# A minibinder against a serralysin C-terminal domain

A histidine on a short loop marked one edge of the binding site on the peptidase M10 serralysin C-terminal domain-containing protein of Tistrella mobilis. Beside it lay strands bearing alanine, methionine and tyrosine side chains. No binder described here was made or assayed; structures and binding effects alike were computed.

Target sequence: MIGGSDRITDFNRSQGDKIDLHDLANLDDQAFTFIGGNAYSNTAGEVRIAAAAHSLMVYADLDGDGRSDISIAVMGVSTLTASDFIF

Starting 90-residue minibinder: GYHMDINAFSDDDQYYVNVGLQGNSKDDIREGIEDAKKIIFEASGDKEAAEKIKKAAEEKLKKLAENEKNPVVEVEAEVSKETAEKIRNL

The two are predicted to dock like this:
Amino acid sequence: MIGGSDRITDFNRSQGDKIDLHDLANLDDQAFTFIGGNAYSNTAGEVRIAAAAHSLMVYADLDGDGRSDISIAVMGVSTLTASDFIF
Amino acid sequence: GYHMDINAFSDDDQYYVNVGLQGNSKDDIREGIEDAKKIIFEASGDKEAAEKIKKAAEEKLKKLAENEKNPVVEVEAEVSKETAEKIRNL
């Protein structure tokens, strides 16, 4: 799908902020695996990040077809780790 | 082939368009860059935004090894509110 995305503008790890993809994407039963900045490997539930000039994108491939089903622009950080997410 | 993500968002009263591309070769990414330019121009009429995205993506692509097996490129450009709204409605 090509279109707009959700955004998080005030992410602050030191305040205990976490990204909960289940809440943000209204999901019930999805297992996630954080793969860092790597390209998808066609495994369902892969979560990746990609840094651009002003934003860090969080992408997720729910069904393993190598296409992002979730796209979220995160402001205020240059990277994320698995501990920044609630899986 | 390639996969593309096109997103538009705002931050602090500034507007952005973001493009992500994943492919199996740099040639796949080159194809995706041209398609991203076309999609942005067709959706928004904003030739400057389309060219900025193409240029930024080409610069990122040059930094990858020619035999990169799973190249990824992520770029963005600051755009007008009107352009961002048109892209967001794709």

Each trial altered the binder in the current lead, the best design up to that point, beginning with the starting design.

## The third strand and its preceding loop

Trial 1 combined Ala8→Ser and Glu76→His. Ala8 had no steady target contact, whereas Glu76 lay against the target's Ala52, Ala53 and His54 and hydrogen-bonded to Ser55 and the backbone of His54 and Ser55. The sequence containing both changes was predicted to bind far more loosely. No reliable binding arrangement emerged, possibly because the target loop needed a carboxylate to accept its hydrogen bonds.

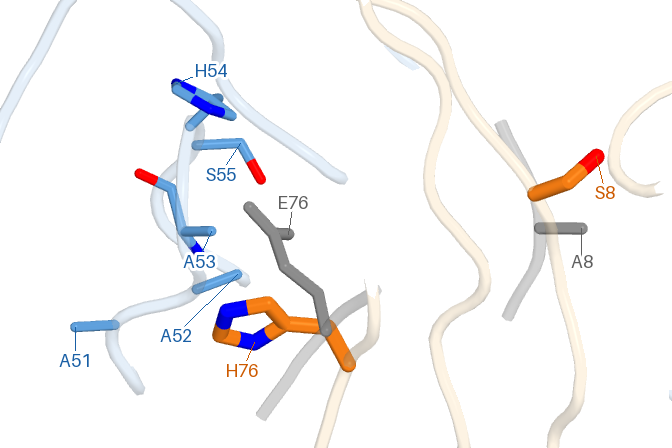
Glu76→His and Ala8→Ser with target residues Ala51 to Ser55, showing old side chains in gray, new ones in orange and target residues in blue. In every panel, a dashed line is a polar contact in that particular model; the description keeps to bonds found in a majority of the models.

Trial 2 paired Val72→Ile with Glu74→Asn. Val72 touched the target's Ala39; Glu74 touched its Ala50, Ala51 and Met57 and hydrogen-bonded to Tyr59. Against the current lead, predicted binding was far weaker. The binder could not be placed with confidence, and the two effects could not be separated.

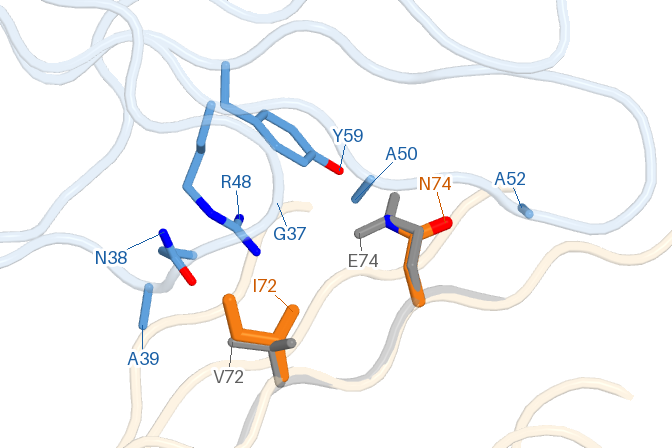
Glu74→Asn and Val72→Ile, laid onto the earlier pose, with target Ala39, Ala50 and Tyr59.

Trial 3 made Asn70→Tyr at a loop residue that grazed the target's Ala39. As a result, much of the predicted affinity was lost. The complex became uncertain, suggesting that the large ring was poorly accommodated in this version of the binder.

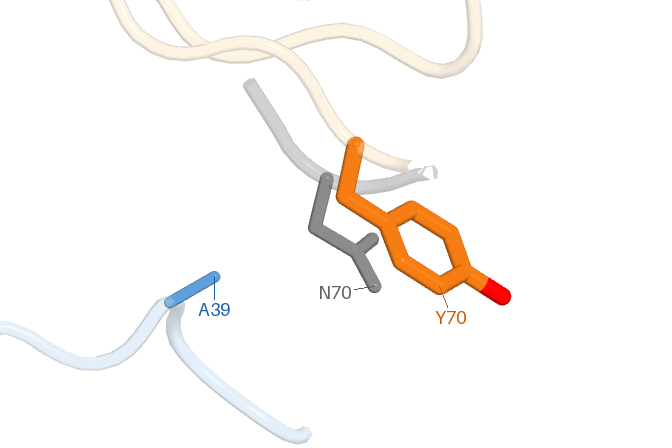
Asn70→Tyr with target Ala39.

## Across the binder's sheet

Trial 4 introduced His3→Arg in the first strand, where histidine rested on the target's Gly66 and Arg67. Set against the current lead, the variant was superior in modelled binding and was carried forward. Arg3 kept only the Gly66 contact, while the binder's Asn7 gained a hydrogen bond to target Tyr59, so the benefit may have been indirect.

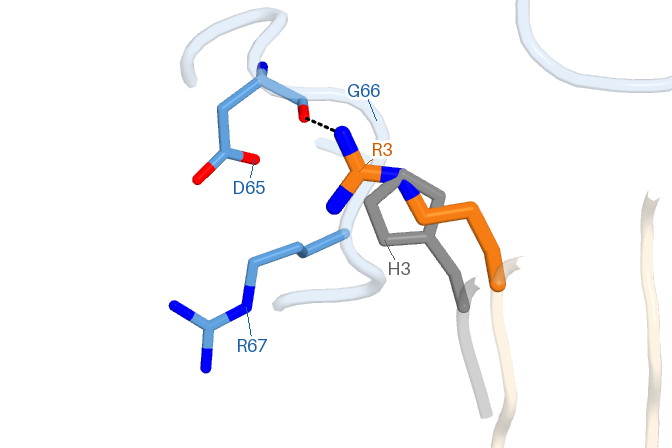
His3→Arg with target Asp65, Gly66 and Arg67.

Trial 5 tested Glu76→Arg, replacing the acid bonded to the target's His54 and Ser55. Swapped into the current lead, the change severely impaired predicted binding. No dependable complex resulted. Arginine is long, positive and a hydrogen-bond donor, so it probably could not replace an acceptor facing backbone amides.

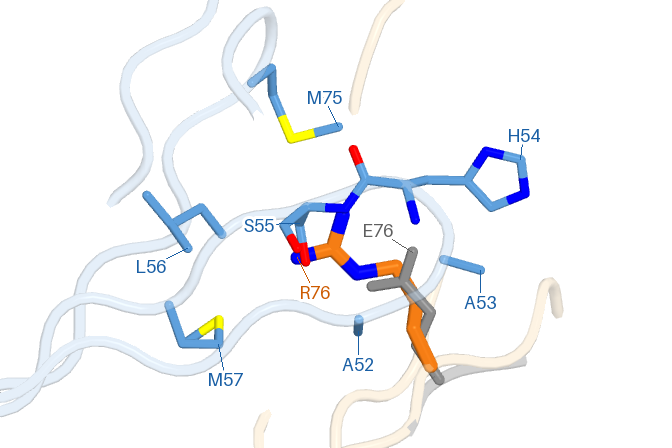
Glu76→Arg, laid onto the earlier pose, with target Ala52, Ala53, His54 and Ser55.

Trial 6 combined Asn18→His in the second strand with Arg88→Leu in the third helix. Asn18 touched target Met57 and hydrogen-bonded to Tyr59, and Arg88 touched target Gly4. The resulting sequence was modelled as binding far more loosely. Its position on the target was unresolved, and either change could have been responsible.

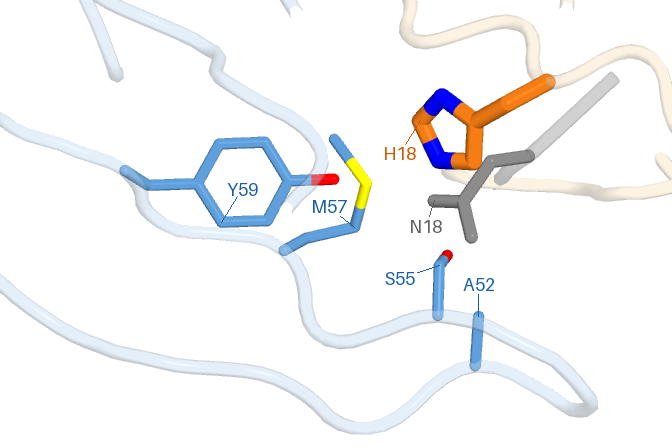
Asn18→His with target Ser55, Met57 and Tyr59.

Trial 7 made Asp11→Leu at a first-strand residue lying against target Met75. Relative to the current lead, computed binding was weaker. Leucine kept that contact and the binder's Glu76 gained a hydrogen bond to target His54, but the binder's Lys60 lost its bond to the backbone of target Ala51. Added hydrophobic surface here apparently did not offset the adjustments elsewhere.

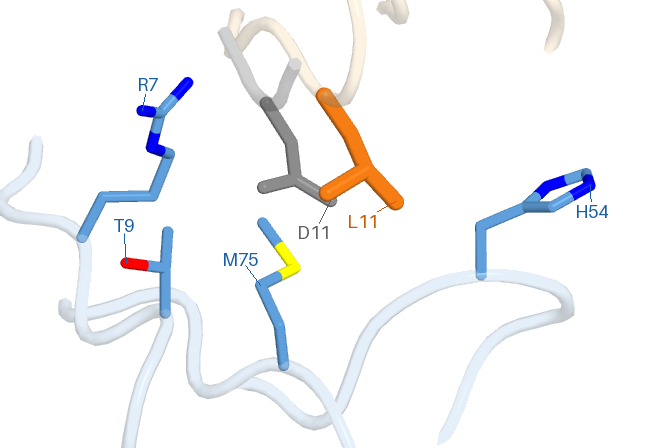
Asp11→Leu with target Arg7, His54 and Met75.

Trial 8 joined Met4→Leu with Asp5→Thr in the first strand. Met4 made no lasting contact, while Asp5 touched target Tyr59 and hydrogen-bonded to Ser68. With these changes, predicted affinity fell sharply. No clear binding mode remained; loss of the aspartate's bond was a plausible cause but was not isolated.

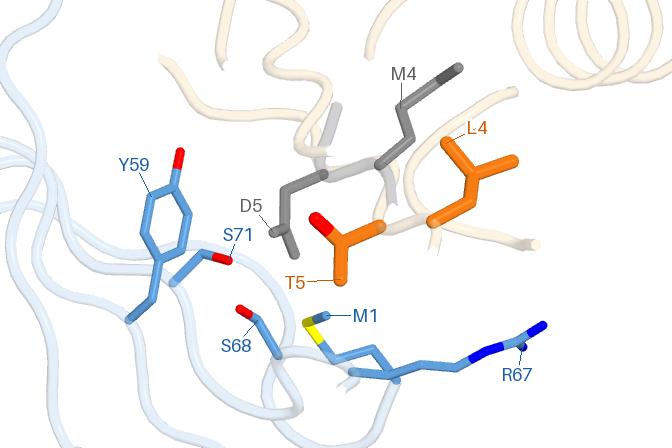
Asp5→Thr and Met4→Leu with target Tyr59, Arg67 and Ser68.

## The target's central strands and flanking loops

Trial 9 combined Asn70→Tyr with Glu74→Val. Asn70 skimmed target Ala39, and Glu74 lay over target Ala50, Ala51 and Met57 while bonding to Tyr59. Compared with the current lead, the variant's predicted binding was superior, and both changes were kept.

The binder shifted on the target. Tyr70 met the target's Tyr40, Asn42 and Gly66, with a hydrogen bond to Asn42 and a backbone hydrogen bond to Arg48, while Val74 sat on target Ala50 and Met57. The binder's Asp5 moved from target Tyr59 and Ser68 to Met57, its Arg3 left target Gly66 to bond with the Ser68 backbone, and its Asn7 reached target Met75. Since Tyr70 alone had been harmful, the small, nonpolar valine probably permitted a placement that suited the ring.

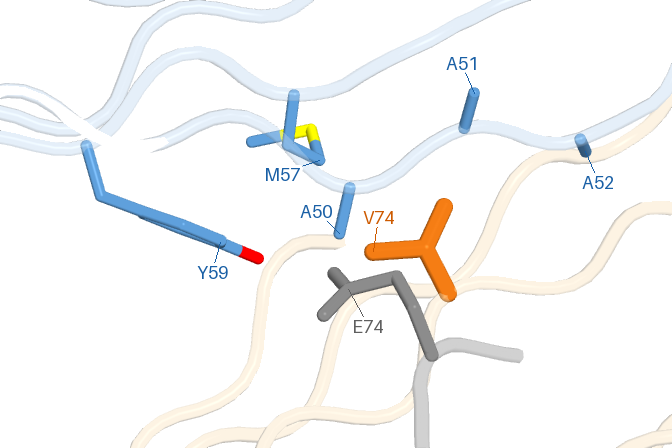
Glu74→Val with target Ala50, Met57 and Tyr59.

Trial 10 paired Phe9→Lys with Arg88→Ser. Phe9, in the first strand, covered the target's His54, Ser55 and Met75, and Arg88 lay near the like charge of target Arg7. Placed in the current lead, the pair greatly impaired modelled binding. No trustworthy arrangement was found. A charge beside Met75 may have been costly, although the helix change could also have contributed.

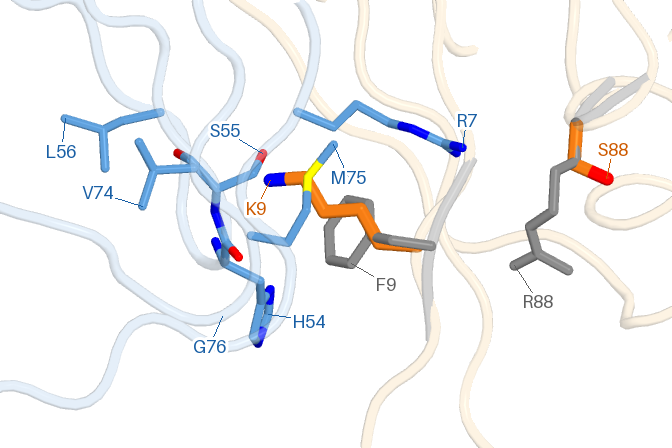
Phe9→Lys and Arg88→Ser, laid onto the earlier pose, with target Arg7, His54 and Met75.

Trial 11 made Ala8→Lys and Glu76→Asp. Ala8 brushed target Arg7, and Glu76 held the target's Ala52 to Ser55 segment. The sequence containing both was predicted to bind about as tightly as the current lead and was not kept. Lys8 formed a backbone hydrogen bond to target Arg7, and Asp76 reproduced the glutamate's contacts, suggesting that the carboxylate mattered more than side-chain length.

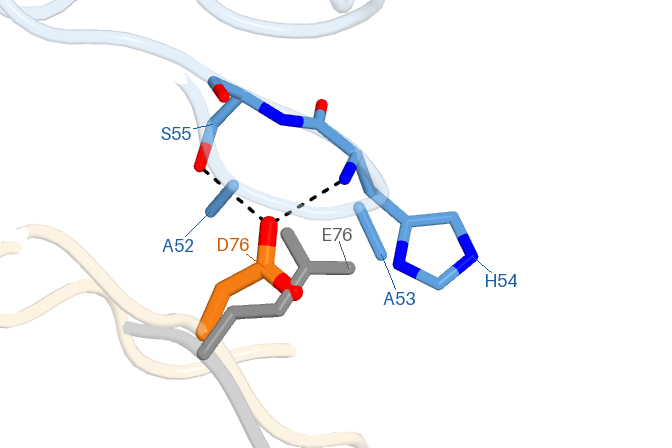
Glu76→Asp with target Ala52, Ala53, His54 and Ser55.

Trial 12 combined Lys60→Glu with Tyr70→Pro. Lys60, in the second helix, bonded to the backbone of target Ala51, and Tyr70 engaged target Tyr40, Asn42, Arg48 and Gly66. Against the current lead, expected binding was far weaker. The binder had no well-defined placement. Proline lacks both the aromatic ring and a backbone amide hydrogen, a likely liability, but the charge reversal may also have mattered.

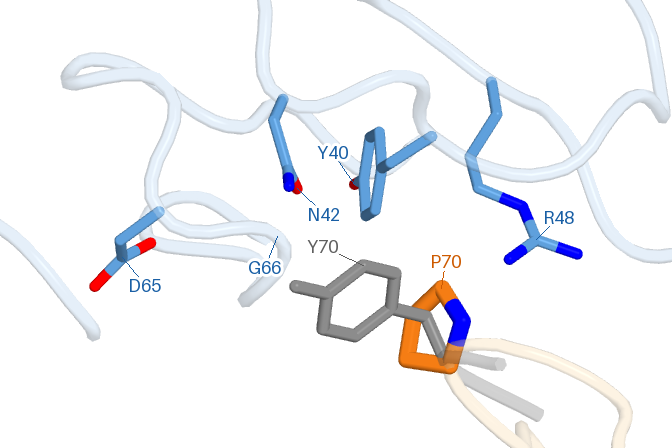
Tyr70→Pro with target Tyr40, Asn42, Arg48 and Gly66.

Trial 13 tested Gln22→Ala in the second strand, where glutamine touched target Tyr59 and hydrogen-bonded to Ser68. Predicted affinity was neither appreciably gained nor lost, and the current lead stayed. Alanine still reached Tyr59. The binder's Arg3 and Asp5 picked up contacts with target Ser71, perhaps compensating, while its Lys69 lost a bond to target Asn42.

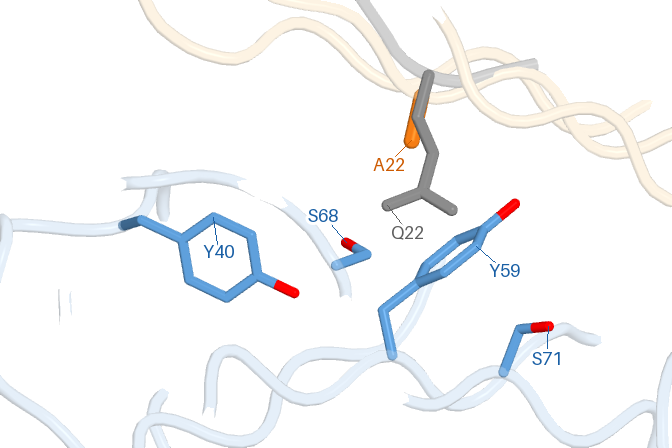
Gln22→Ala with target Tyr59, Ser68 and Ser71.

## The edge around target His54 and Met75

Trial 14 paired Phe9→Asn with Glu76→Tyr. Both old residues contacted target His54 and Ser55, with Phe9 also reaching Met75. Set against the current lead, the variant was far inferior in computed binding. Its docking was uncertain, consistent with the earlier trials that removed the carboxylate from binder position 76.

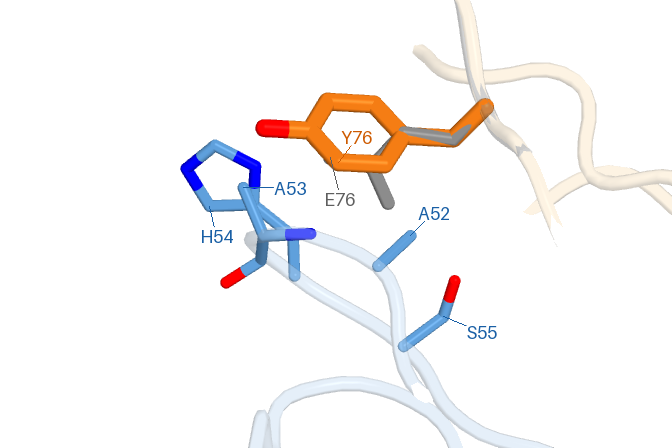
Glu76→Tyr, laid onto the earlier pose, with target residues Ala52 to Ser55.

Trial 15 made Phe9→Ser alone, removing the ring from target His54, Ser55 and Met75. Swapped into the current lead, the change left predicted binding essentially unaltered and was not adopted. Serine touched only Met75, and the binder's Glu76 lost its bond to the backbone of target Ser55. The ring appeared dispensable, which pointed to Glu76→Tyr as the likelier cause of the preceding loss.

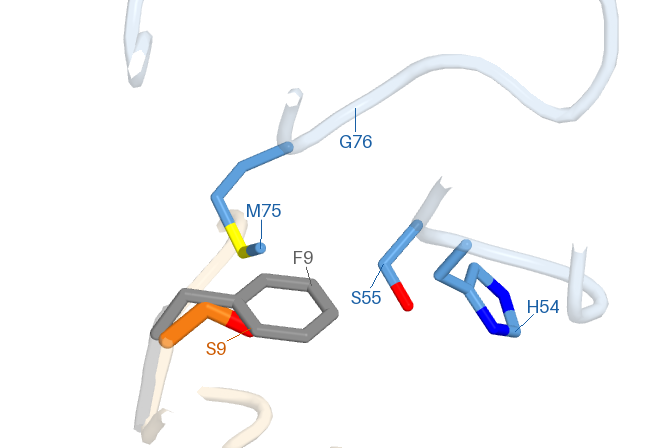
Phe9→Ser with target His54, Ser55 and Met75.

Trial 16 combined Phe9→Leu, on the same patch, with Lys60→Leu, at the residue bonded to target Ala51. This sequence was modelled as binding with roughly unchanged tightness and was set aside. Leu9 touched target Arg7 and Met75, and Leu60 had no steady partner. The lysine's bond seemed inessential, though new contacts, including binder Tyr16 on target Met75, may have masked its loss.

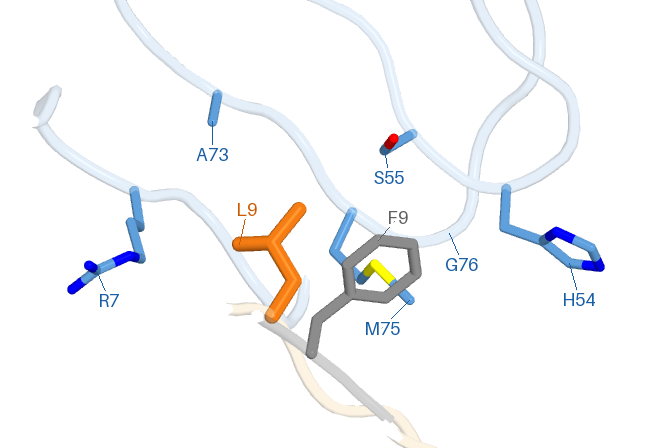
Phe9→Leu with target Arg7, His54 and Met75.

Trial 17 introduced Ser10→Pro and Asp11→Asn. Ser10 had no stable target contact by then, and Asp11 only grazed target His54 and Gly76. Against the current lead, predicted binding was stronger, and both changes were carried forward. The contacts were unchanged and did not explain the gain. Proline may have stiffened the end of the strand, but neither change was tested alone.

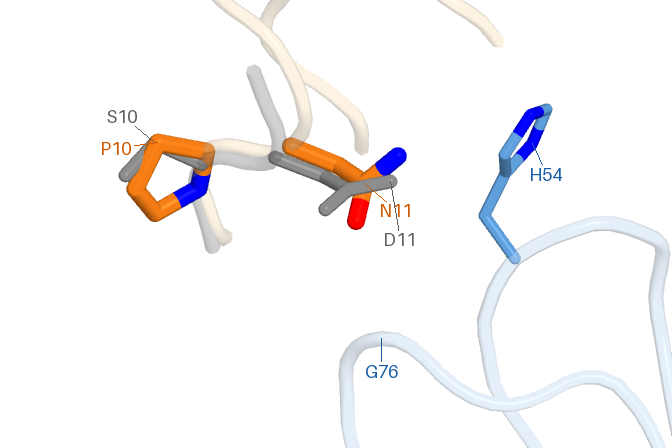
Asp11→Asn and Ser10→Pro with target His54 and Gly76.

## The surface around target Tyr59 and Tyr40

Trial 18 made Leu21→Ile at a second-strand residue in marginal contact with target Tyr59. The variant's modelled binding was indistinguishable from that of the current lead, which was retained. Isoleucine remained just as peripheral, probably explaining the tolerance, although the binder's Val72 gained contact with target Ala50.

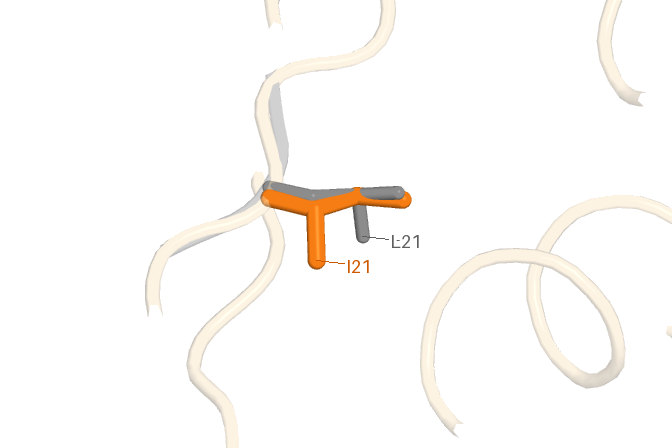
Leu21→Ile, with no target residue close enough to be drawn.

Trial 19 paired Tyr70→Leu with Arg88→Leu. Tyr70 lay among target Tyr40, Asn42 and Gly66 and bonded to Asn42 and Arg48, while Arg88 sat near target Arg7. Introduced into the current lead, the pair severely impaired predicted binding. Leu70 kept only the Gly66 contact, Leu88 scarcely reached Arg7, and the binder's Lys69 lost its bond to target Asn42. Loss of the tyrosine's network was the likeliest cause, though it was not isolated.

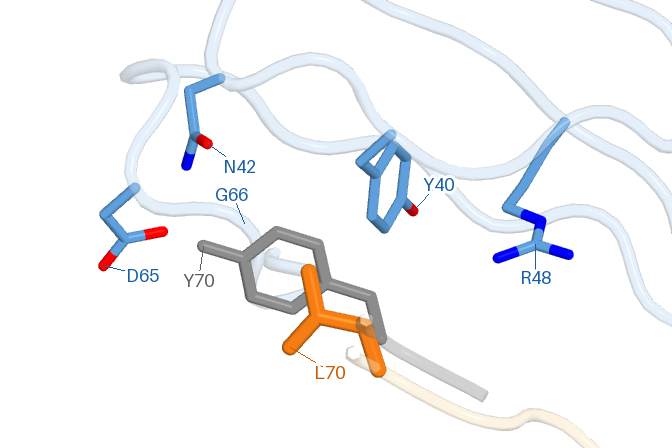
Tyr70→Leu with target Tyr40, Asn42, Arg48 and Gly66.

## The whole interface

The best design came from trial 17 and carried His3→Arg, Ser10→Pro, Asp11→Asn, Asn70→Tyr and Glu74→Val. It was predicted to bind far better than the starting design, with a confidently modelled interface.

Final sequence: GYRMDINAFPNDDQYYVNVGLQGNSKDDIREGIEDAKKIIFEASGDKEAAEKIKKAAEEKLKKLAENEKYPVVVVEAEVSKETAEKIRNL

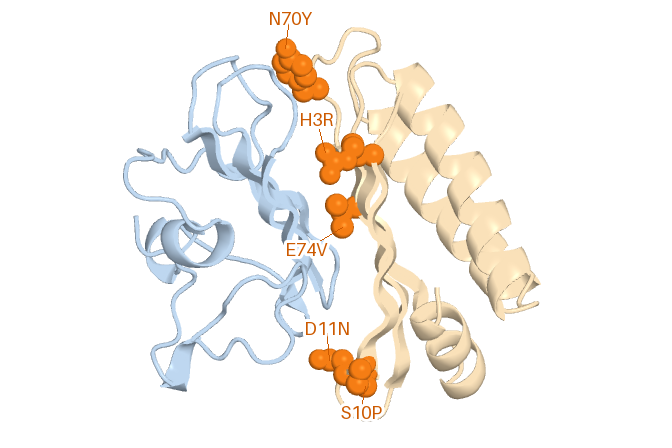
The final complex, with the target in pale blue, the binder in pale orange and side chains that differ from the start as orange spheres.

The predictions favored a binder anchored along its third strand and the preceding loop. Position 76 needed a carboxylate, from glutamate or aspartate, to hydrogen-bond with the target's His54 and Ser55. A tyrosine at position 70 suited the target's Tyr40 and Asn42, but only when accompanied by valine at 74, a compact nonpolar partner for target Ala50 and Met57. In the first strand, arginine at 3 and the pairing of proline at 10 with asparagine at 11 were also favored. Binder position 9 tolerated serine or leucine, 21 tolerated isoleucine, and 22 tolerated alanine.

The predictions argued against basic or aromatic residues at binder position 76, leucine at 11, and exchanging the established Tyr70 for proline or leucine. Changes to the binder's Met4, Asp5, Asn18, Val72 and Arg88 appeared only in pairs with large predicted losses, so they warranted caution, although their individual roles remained unresolved.